# Reshaping a nanobody against RADIALIS-like 4

The surface this nanobody covers on the flowering-plant protein RADIALIS-like 4 is mostly helical, a mix of acidic, basic and hydrophobic side chains with loops at its edges. The structures and binding outcomes described here all come from computation, not experiment.

Target sequence: MASSSMSTSSWTAREDKQFEMALAKFDKDTPDRWQKIARAVGGKSTEEVKRHYELLLRDVNDIESGRYPQPRYRNTN

Starting nanobody: QVQLVESGGGLVQAGGSLRLSCAASGFTSSNYFAHWYRQAPGKEREWVAAISPAGYITHYADSVKGRFTISRDNAKNTVYLQMNSLKPEDTAVYYCNVREILPDGSLRPYWGQGTQVTVSS

The two are predicted to dock like this:
């Protein structure tokens, strides 16, 4: 959570929709990937979209036993 | 009180199709990751599919990729698993799992009771 003059830790349904659509569309690991995603979401910084992506990765990691060449949904337990 | 209820299981011949539903009640929003797991007799529970809160990002286990499709209808708080080209090895109890995203960013899991899918050859 940011401790600056404004905290924007929550995401609206609209923002989540835009984030997920943009993440699927901009699926290459290019230098401008996160800037493109942030622009598509609107109202979120590059850092905020990266942090939101980390939540997706945490869900994957909780399913998988920590394997990371790419996010994977296979879990041996 | 949060509750997950799976339905749509049954007996089907190999090559057939089934559609599973997971009705999620007691949630104040659709802000949750959803998953399907399955457990065959004598085997460990295995992850099958995952879907993001808005429904646009999906992932599948290699064993079901191309045959199964996870989806969700957030107006109904319901998660689906469309299973096509079913094989006897898909026989299992299928469980719905929801990971609710809490305001502090933590994930709280919930599990359904499961629905039986039996695929005969």
């Amino acid at each position: 959570m940011a401790s600056s003059s404004m905290s924007t830790s929550s995401w609206t349904a609209r923002e989540d929709k835009q984030f997920e659509m943009a993440l699927a569309k901009f699926d290459k690991d290019t230098p401008d990937r996160w800037q493109k995603i942030a622009r598509a979401v609107g109202g979120k910084s590059t850092e905020e979209v990266k942090r939101h992506y980390e939540l997706l990765l945490r869900d994957v990691n909780d399913i998988e036993s920590g394997r990371y060449p790419q996010p994977r949904y296979r879990n041996t337990n | 009180q949060v509750q997950l209820v799976e339905s749509g299981g049954g007996l089907v011949q190999a090559g057939g199709s089934l559609r599973l539903s997971c009705a999620a009640s007691g949630f104040t929003s659709s802000n949750y990751f959803a998953h399907w797991y399955r457990q065959a007799p004598g085997k460990e529970r295995e992850w099958v599919a995952a879907i993001s809160p808005a429904g646009y990002i999906t992932h599948y286990a290699d064993s079901v990729k191309g045959r199964f499709t996870i989806s969700r209808d957030n107006a109904k708080n319901t998660v689906y698993l469309q299973m096509n080209s079913l094989k006897p090895e898909d026989t299992a109890v299928y469980y719905c799992n929801v990971r609710e995203i809490l305001p502090d960013g933590s994930l709280r899991p919930y599990w359904g009771q499961g629905t039986q899918v039996t695929v005969s050859s």

Residues are numbered sequentially along each chain, not by an antibody scheme. Each mutant is built on, and compared with, the parent sequence, meaning the best design so far.

## S52D and S106R

The first mutant combines S52D in CDR2 with S106R in CDR3, and it comes out behind in the prediction. In the parent sequence, binder S52 hydrogen-bonds to target E20, while binder S106 only grazes target R58. The mutant cannot be placed reliably on the target. Each replacement brings a charge near a like charge, so repulsion is plausible, but their effects cannot be separated.

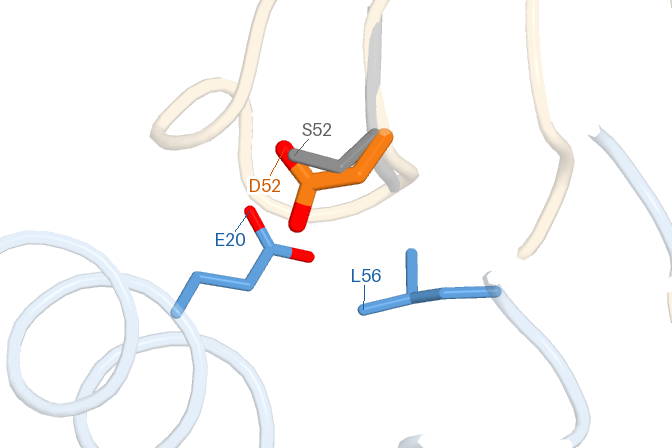
Binder S52D, laid onto the earlier design's pose near target E20 and L56, with the old side chain gray, the new one orange and target residues blue. Only one of the repeated predictions is pictured each time, with dashes for its possible hydrogen bonds; some don't hold up in repeat predictions, and the text doesn't count them.

## F33W

With F33W in CDR1, the nanobody falls behind in the prediction. Binder F33 rests against target L55, L56 and D59, a largely hydrophobic seat for a phenyl ring. Tryptophan yields no dependable binding arrangement, perhaps because its larger ring system fits this spot poorly.

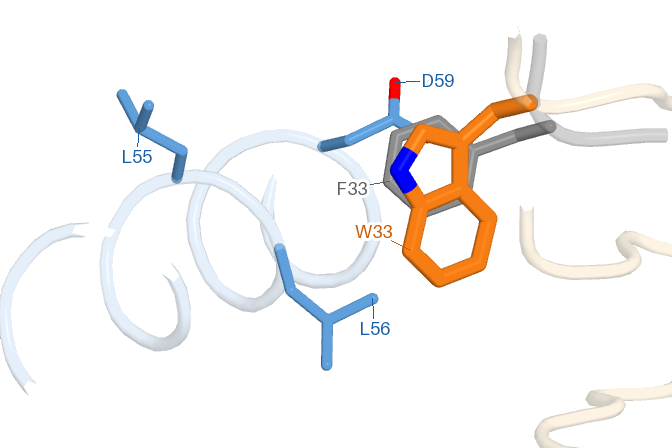
Binder F33W beside target L55, L56 and D59.

## S52W

The prediction puts S52W about level with the parent sequence. The serine's hydrogen bond to target E20 disappears, and the tryptophan lies against target E20, L23, Y53, L56 and V60. As the nanobody shifts, binder Y37 reaches target Y68 and binder F33 leaves target L55. New hydrophobic contact may roughly offset the losses. The serine stays.

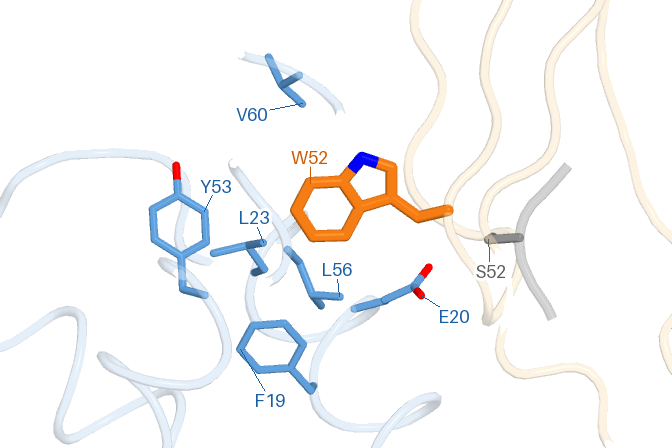
Binder S52W among target F19, E20, L23, Y53, L56 and V60.

## F33R

F33R comes out behind in the prediction. The phenyl ring that met target L55, L56 and D59 is gone, and no trustworthy model of the complex emerges. Arginine could in principle pair with the aspartate, but a flexible, charged side chain is probably a poor partner for the leucines.

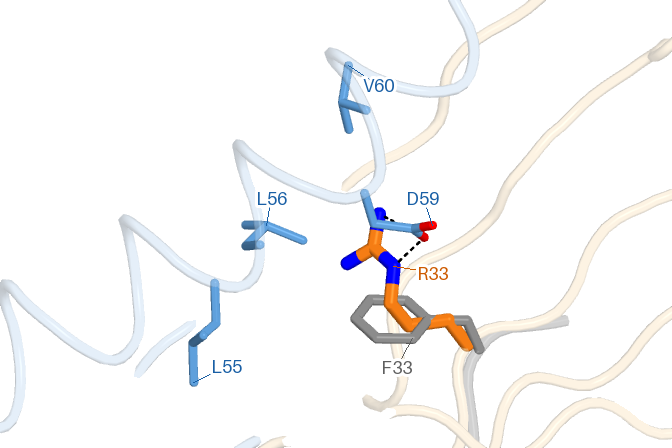
Binder F33R near target L55, L56, D59 and V60.

## P53D and Y56K

Together, the CDR2 replacements P53D and Y56K leave the mutant behind in the prediction. Binder P53 only brushes target E20, whereas binder Y56 lies along target K17, E20 and M21 and hydrogen-bonds to E20 through its backbone. The mutant's placement is uncertain. Losing proline's rigidity, losing the aromatic ring or adding charges could each contribute.

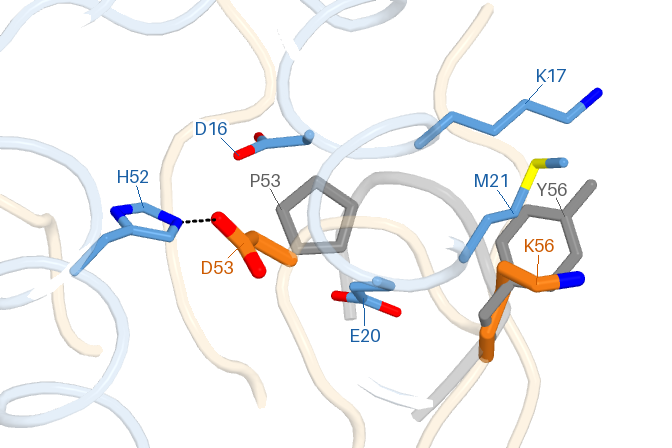
Binder P53D and Y56K with target D16, K17, E20, M21 and H52.

## A54G

A54G, also in CDR2, comes out far ahead in the prediction. The alanine touched target D16, K17 and E20. Glycine gives up that packing but keeps the backbone hydrogen bond to E20, and the nanobody shifts so that binder P53 meets target D16. Removing the methyl group may relieve crowding or let the loop bend more comfortably against the helix. This mutant becomes the parent sequence.

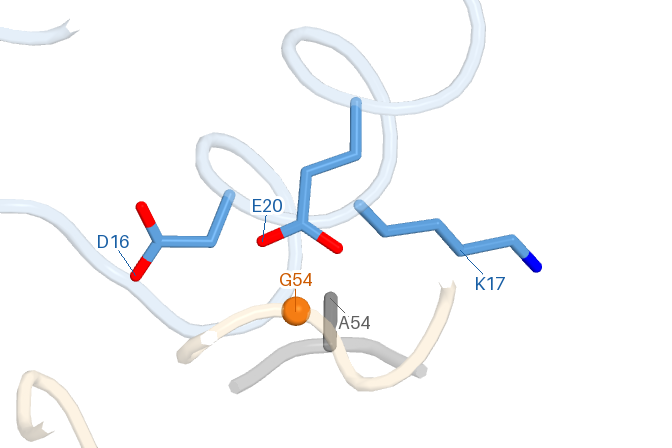
Binder A54G beside target D16, K17 and E20.

## L107W

In CDR3, L107W lands behind the new parent sequence in the prediction. The leucine only skims target L55 and R58, while tryptophan presses against both and the nanobody changes position. These contacts do not explain the setback, but they show that touching more of the target is no guarantee of improvement.

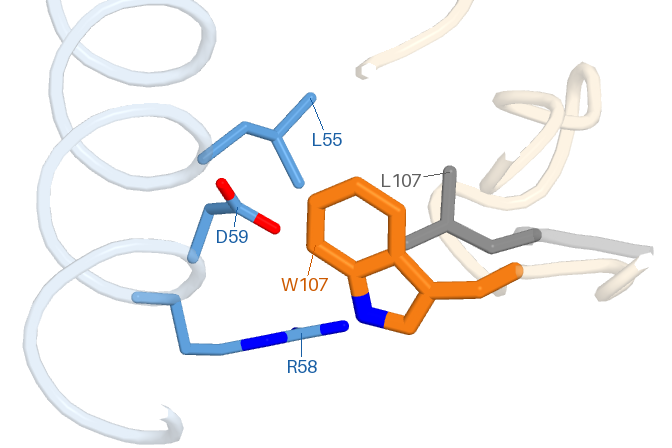
Binder L107W next to target L55, R58 and D59.

## F33R with G54 in place

Made on the glycine-bearing parent sequence, F33R comes out far behind in the prediction. Binder F33 still meets target L55, L56 and D59 in that parent, and arginine again leaves the complex without a reliable model. The change in CDR2 does not appear to make the ring dispensable.

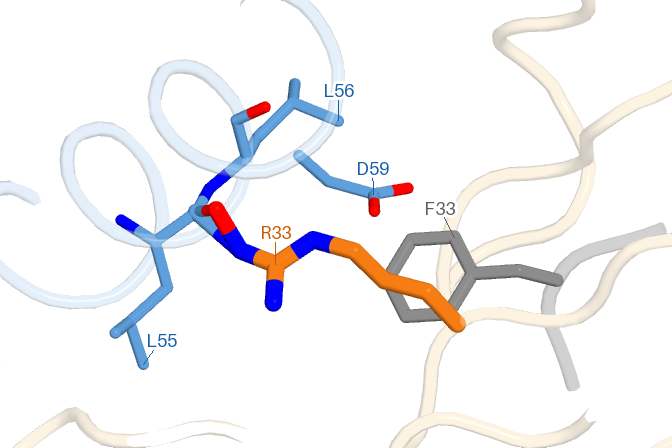
Binder F33R with target L55, L56 and D59.

## N31S and I57Y

Pairing N31S in CDR1 with I57Y in CDR2 brings the mutant out ahead in the prediction. Binder N31 made only glancing contact around target W11 and D16, whereas the serine rests against W11 and hydrogen-bonds to D16. Binder I57 leaned on target E20. The tyrosine extends that contact to target L23 and L56 and hydrogen-bonds to the backbone of target E20 and A24. The nanobody shifts, and binder Y56 trades target K17 for A24.

Tyrosine seems suited to a site offering both hydrophobic side chains and backbone polar groups, though neither replacement can be credited alone. Both enter the parent sequence.

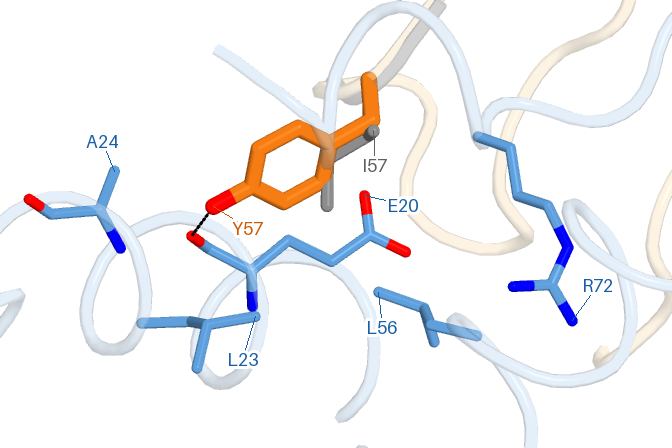
Binder I57Y with target E20, L23, A24, L56 and R72.

## G55D

G55D in CDR2 finishes roughly even with the parent sequence in the prediction. The aspartate keeps the glycine's backbone hydrogen bond to target E20 and adds contact and a salt bridge with target K17. Elsewhere, binder W47 loses touch with target Y68. Salt bridges at a protein surface compete with water, which may be why this one brings no net gain. The glycine is retained.

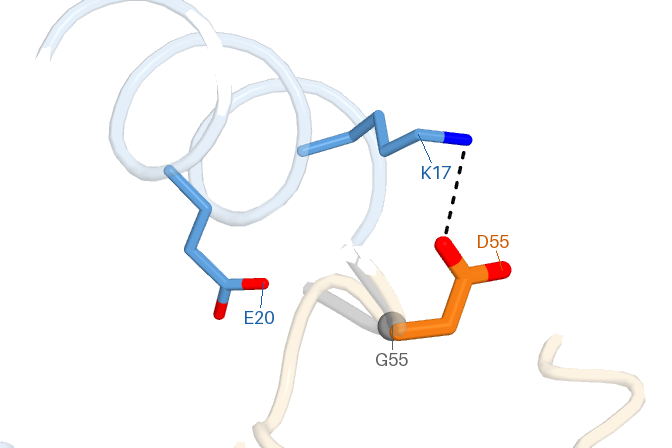
Binder G55D beside target K17 and E20.

## F33L

The prediction places F33L behind. Leucine keeps the phenylalanine's contacts with target L56 and D59 but misses target L55. In the shifted complex, binder P53 gains target L56, while binder I101 loses target L55 and binder W47 loses target Y68. Taken with tryptophan and arginine, this suggests that the site favors the size and flat shape of a phenyl ring, beyond hydrophobicity alone.

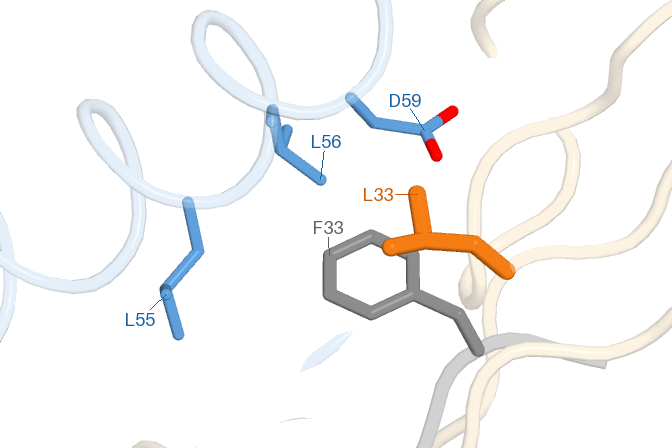
Binder F33L near target L55, L56 and D59.

## S29M

S29M in CDR1 drops far behind in the prediction. The serine makes only faint contact with target W11, yet with methionine the nanobody has no dependable placement. So light a contact does not account for the result, and an effect on the loop's own shape is one possibility.

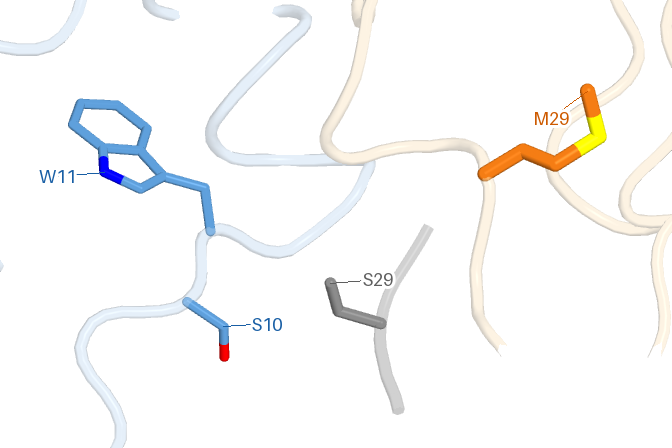
Binder S29M, laid onto the earlier design's pose near target S10 and W11.

## S52N

With S52N, the mutant comes out behind in the prediction. Asparagine touches target L56 but lacks the serine's hydrogen bond to target E20. Binder Y57 gains a backbone hydrogen bond to E20, and binder S31 loses contact with target W11. Tryptophan also gave up the serine's bond and stayed level in an earlier background, so asparagine may simply offer too little in exchange.

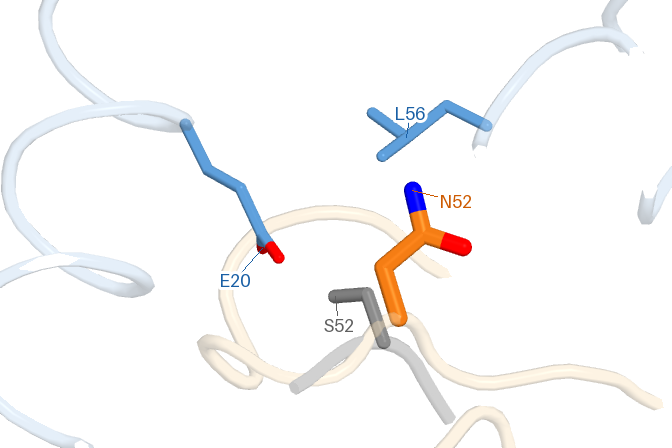
Binder S52N with target E20 and L56.

## G54D and L107W

The combination of G54D and L107W comes out far behind in the prediction. In the parent sequence, the backbone of binder G54 hydrogen-bonds to target E20, and binder L107 contacts target L55. The mutant gives no credible arrangement. Aspartate restores a side chain where glycine outperformed alanine, and puts negative charge near target D16 and E20. However, L107W was already unfavorable alone, so the loss cannot be assigned wholly to G54D.

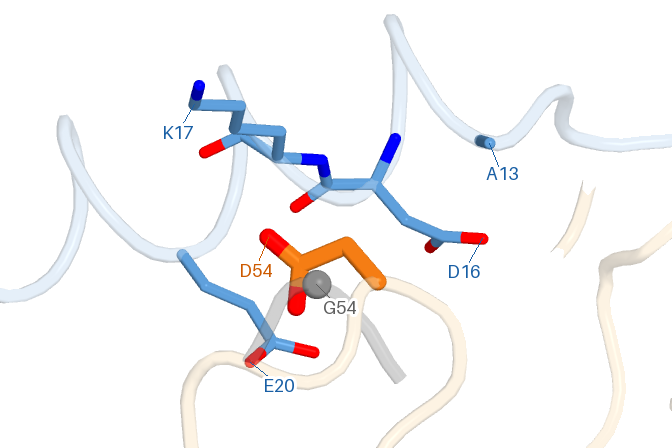
Binder G54D near target A13, D16, K17 and E20.

## Y57D

Y57D ends up far behind in the prediction. The tyrosine's packing with target E20, L23 and L56 and its hydrogen bonds to the target backbone give way to marginal contact with E20 and L56. Binder Y56 swaps target A24 for K17. Aspartate is probably too short and polar to cover the leucines, and its charge may repel target E20.

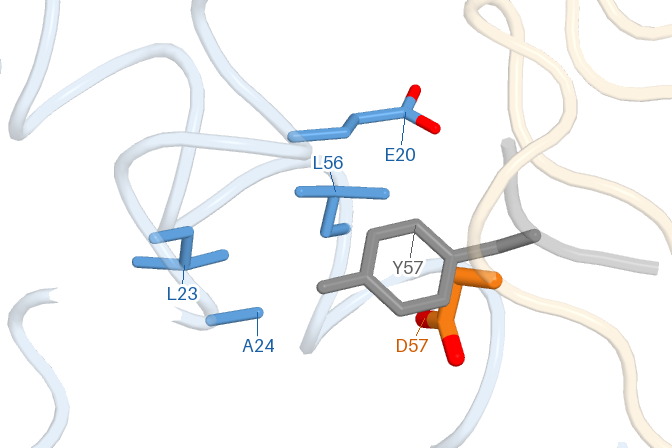
Binder Y57D with target E20, L23, A24 and L56.

## Y56F

Y56F neither gains nor loses appreciable ground in the prediction. Like tyrosine, phenylalanine contacts target E20 and M21 and keeps the backbone hydrogen bond to E20, though it touches target K17 instead of A24. Binder W47 loses target Y68. The hydroxyl group appears to matter little here, and the parent sequence is unchanged.

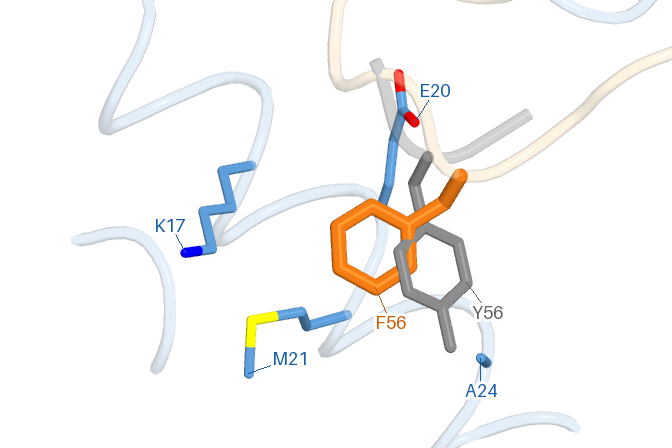
Binder Y56F beside target K17, E20, M21 and A24.

## S31Q and S52T

The mutant carrying S31Q and S52T comes out behind in the prediction. Glutamine preserves the contact with target W11 and the hydrogen bond to target D16, and it adds a bond to the W11 backbone. Threonine keeps the hydrogen bond to target E20 and also touches target L56. Binder W47 loses target Y68, but that also happened in mutants that stayed level. The contacts leave this outcome unexplained, and either replacement could be responsible.

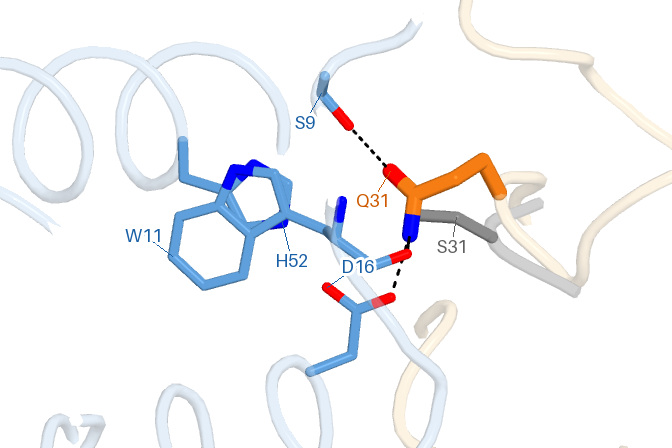
Binder S31Q with target S9, W11, D16 and H52.

## What this target wants from a binder

The best design carries N31S, A54G and I57Y. It comes out far ahead of the starting nanobody in the prediction, and its interface is modelled with confidence.

Final nanobody: QVQLVESGGGLVQAGGSLRLSCAASGFTSSSYFAHWYRQAPGKEREWVAAISPGGYYTHYADSVKGRFTISRDNAKNTVYLQMNSLKPEDTAVYYCNVREILPDGSLRPYWGQGTQVTVSS

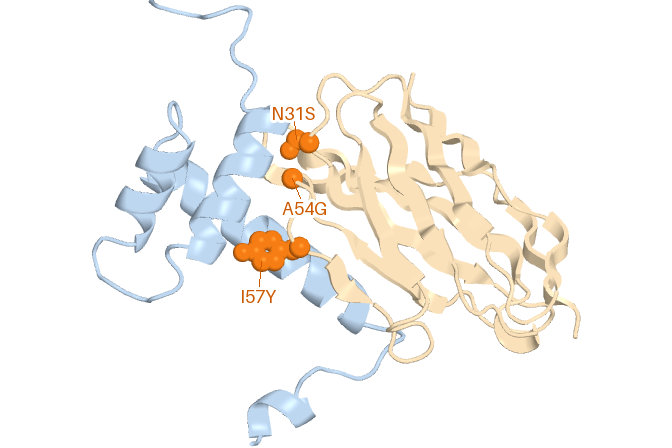
The final complex, with the target pale blue, the binder pale orange and the side chains that differ from the start as orange spheres.

The predictions favor a CDR2 that wraps around target E20, hydrogen-bonding to it through the binder's S52 side chain and the backbone of residues 54 to 56. Binder position 54 does best as glycine, while 55 tolerates aspartate. Either tyrosine or phenylalanine serves at binder position 56, against target M21. At 57, tyrosine is favored, reaching target L23, L56 and the helix backbone.

In CDR1, the predictions favor phenylalanine at 33, over target L55, L56 and D59. Serine at 31 sits well by target W11 and D16, although its separate contribution is unknown. Other binder contacts were never varied: H35 hydrogen-bonds to target D59, R99 forms salt bridges with target D59 and D62 despite lying near target R58, W47 meets target I63 and Y68, H59 meets target V60, and I101 meets target L55.

The predictions argue against tryptophan, arginine or leucine at binder position 33, methionine at 29, asparagine at 52, aspartate at 57 and tryptophan at 107. Aspartate at 52, 53 or 54, close to target E20, is also suspect, though each was tried only alongside another replacement. Added contacts often bring no predicted benefit on this surface, and the clearest gain from a single replacement comes from removing a methyl group.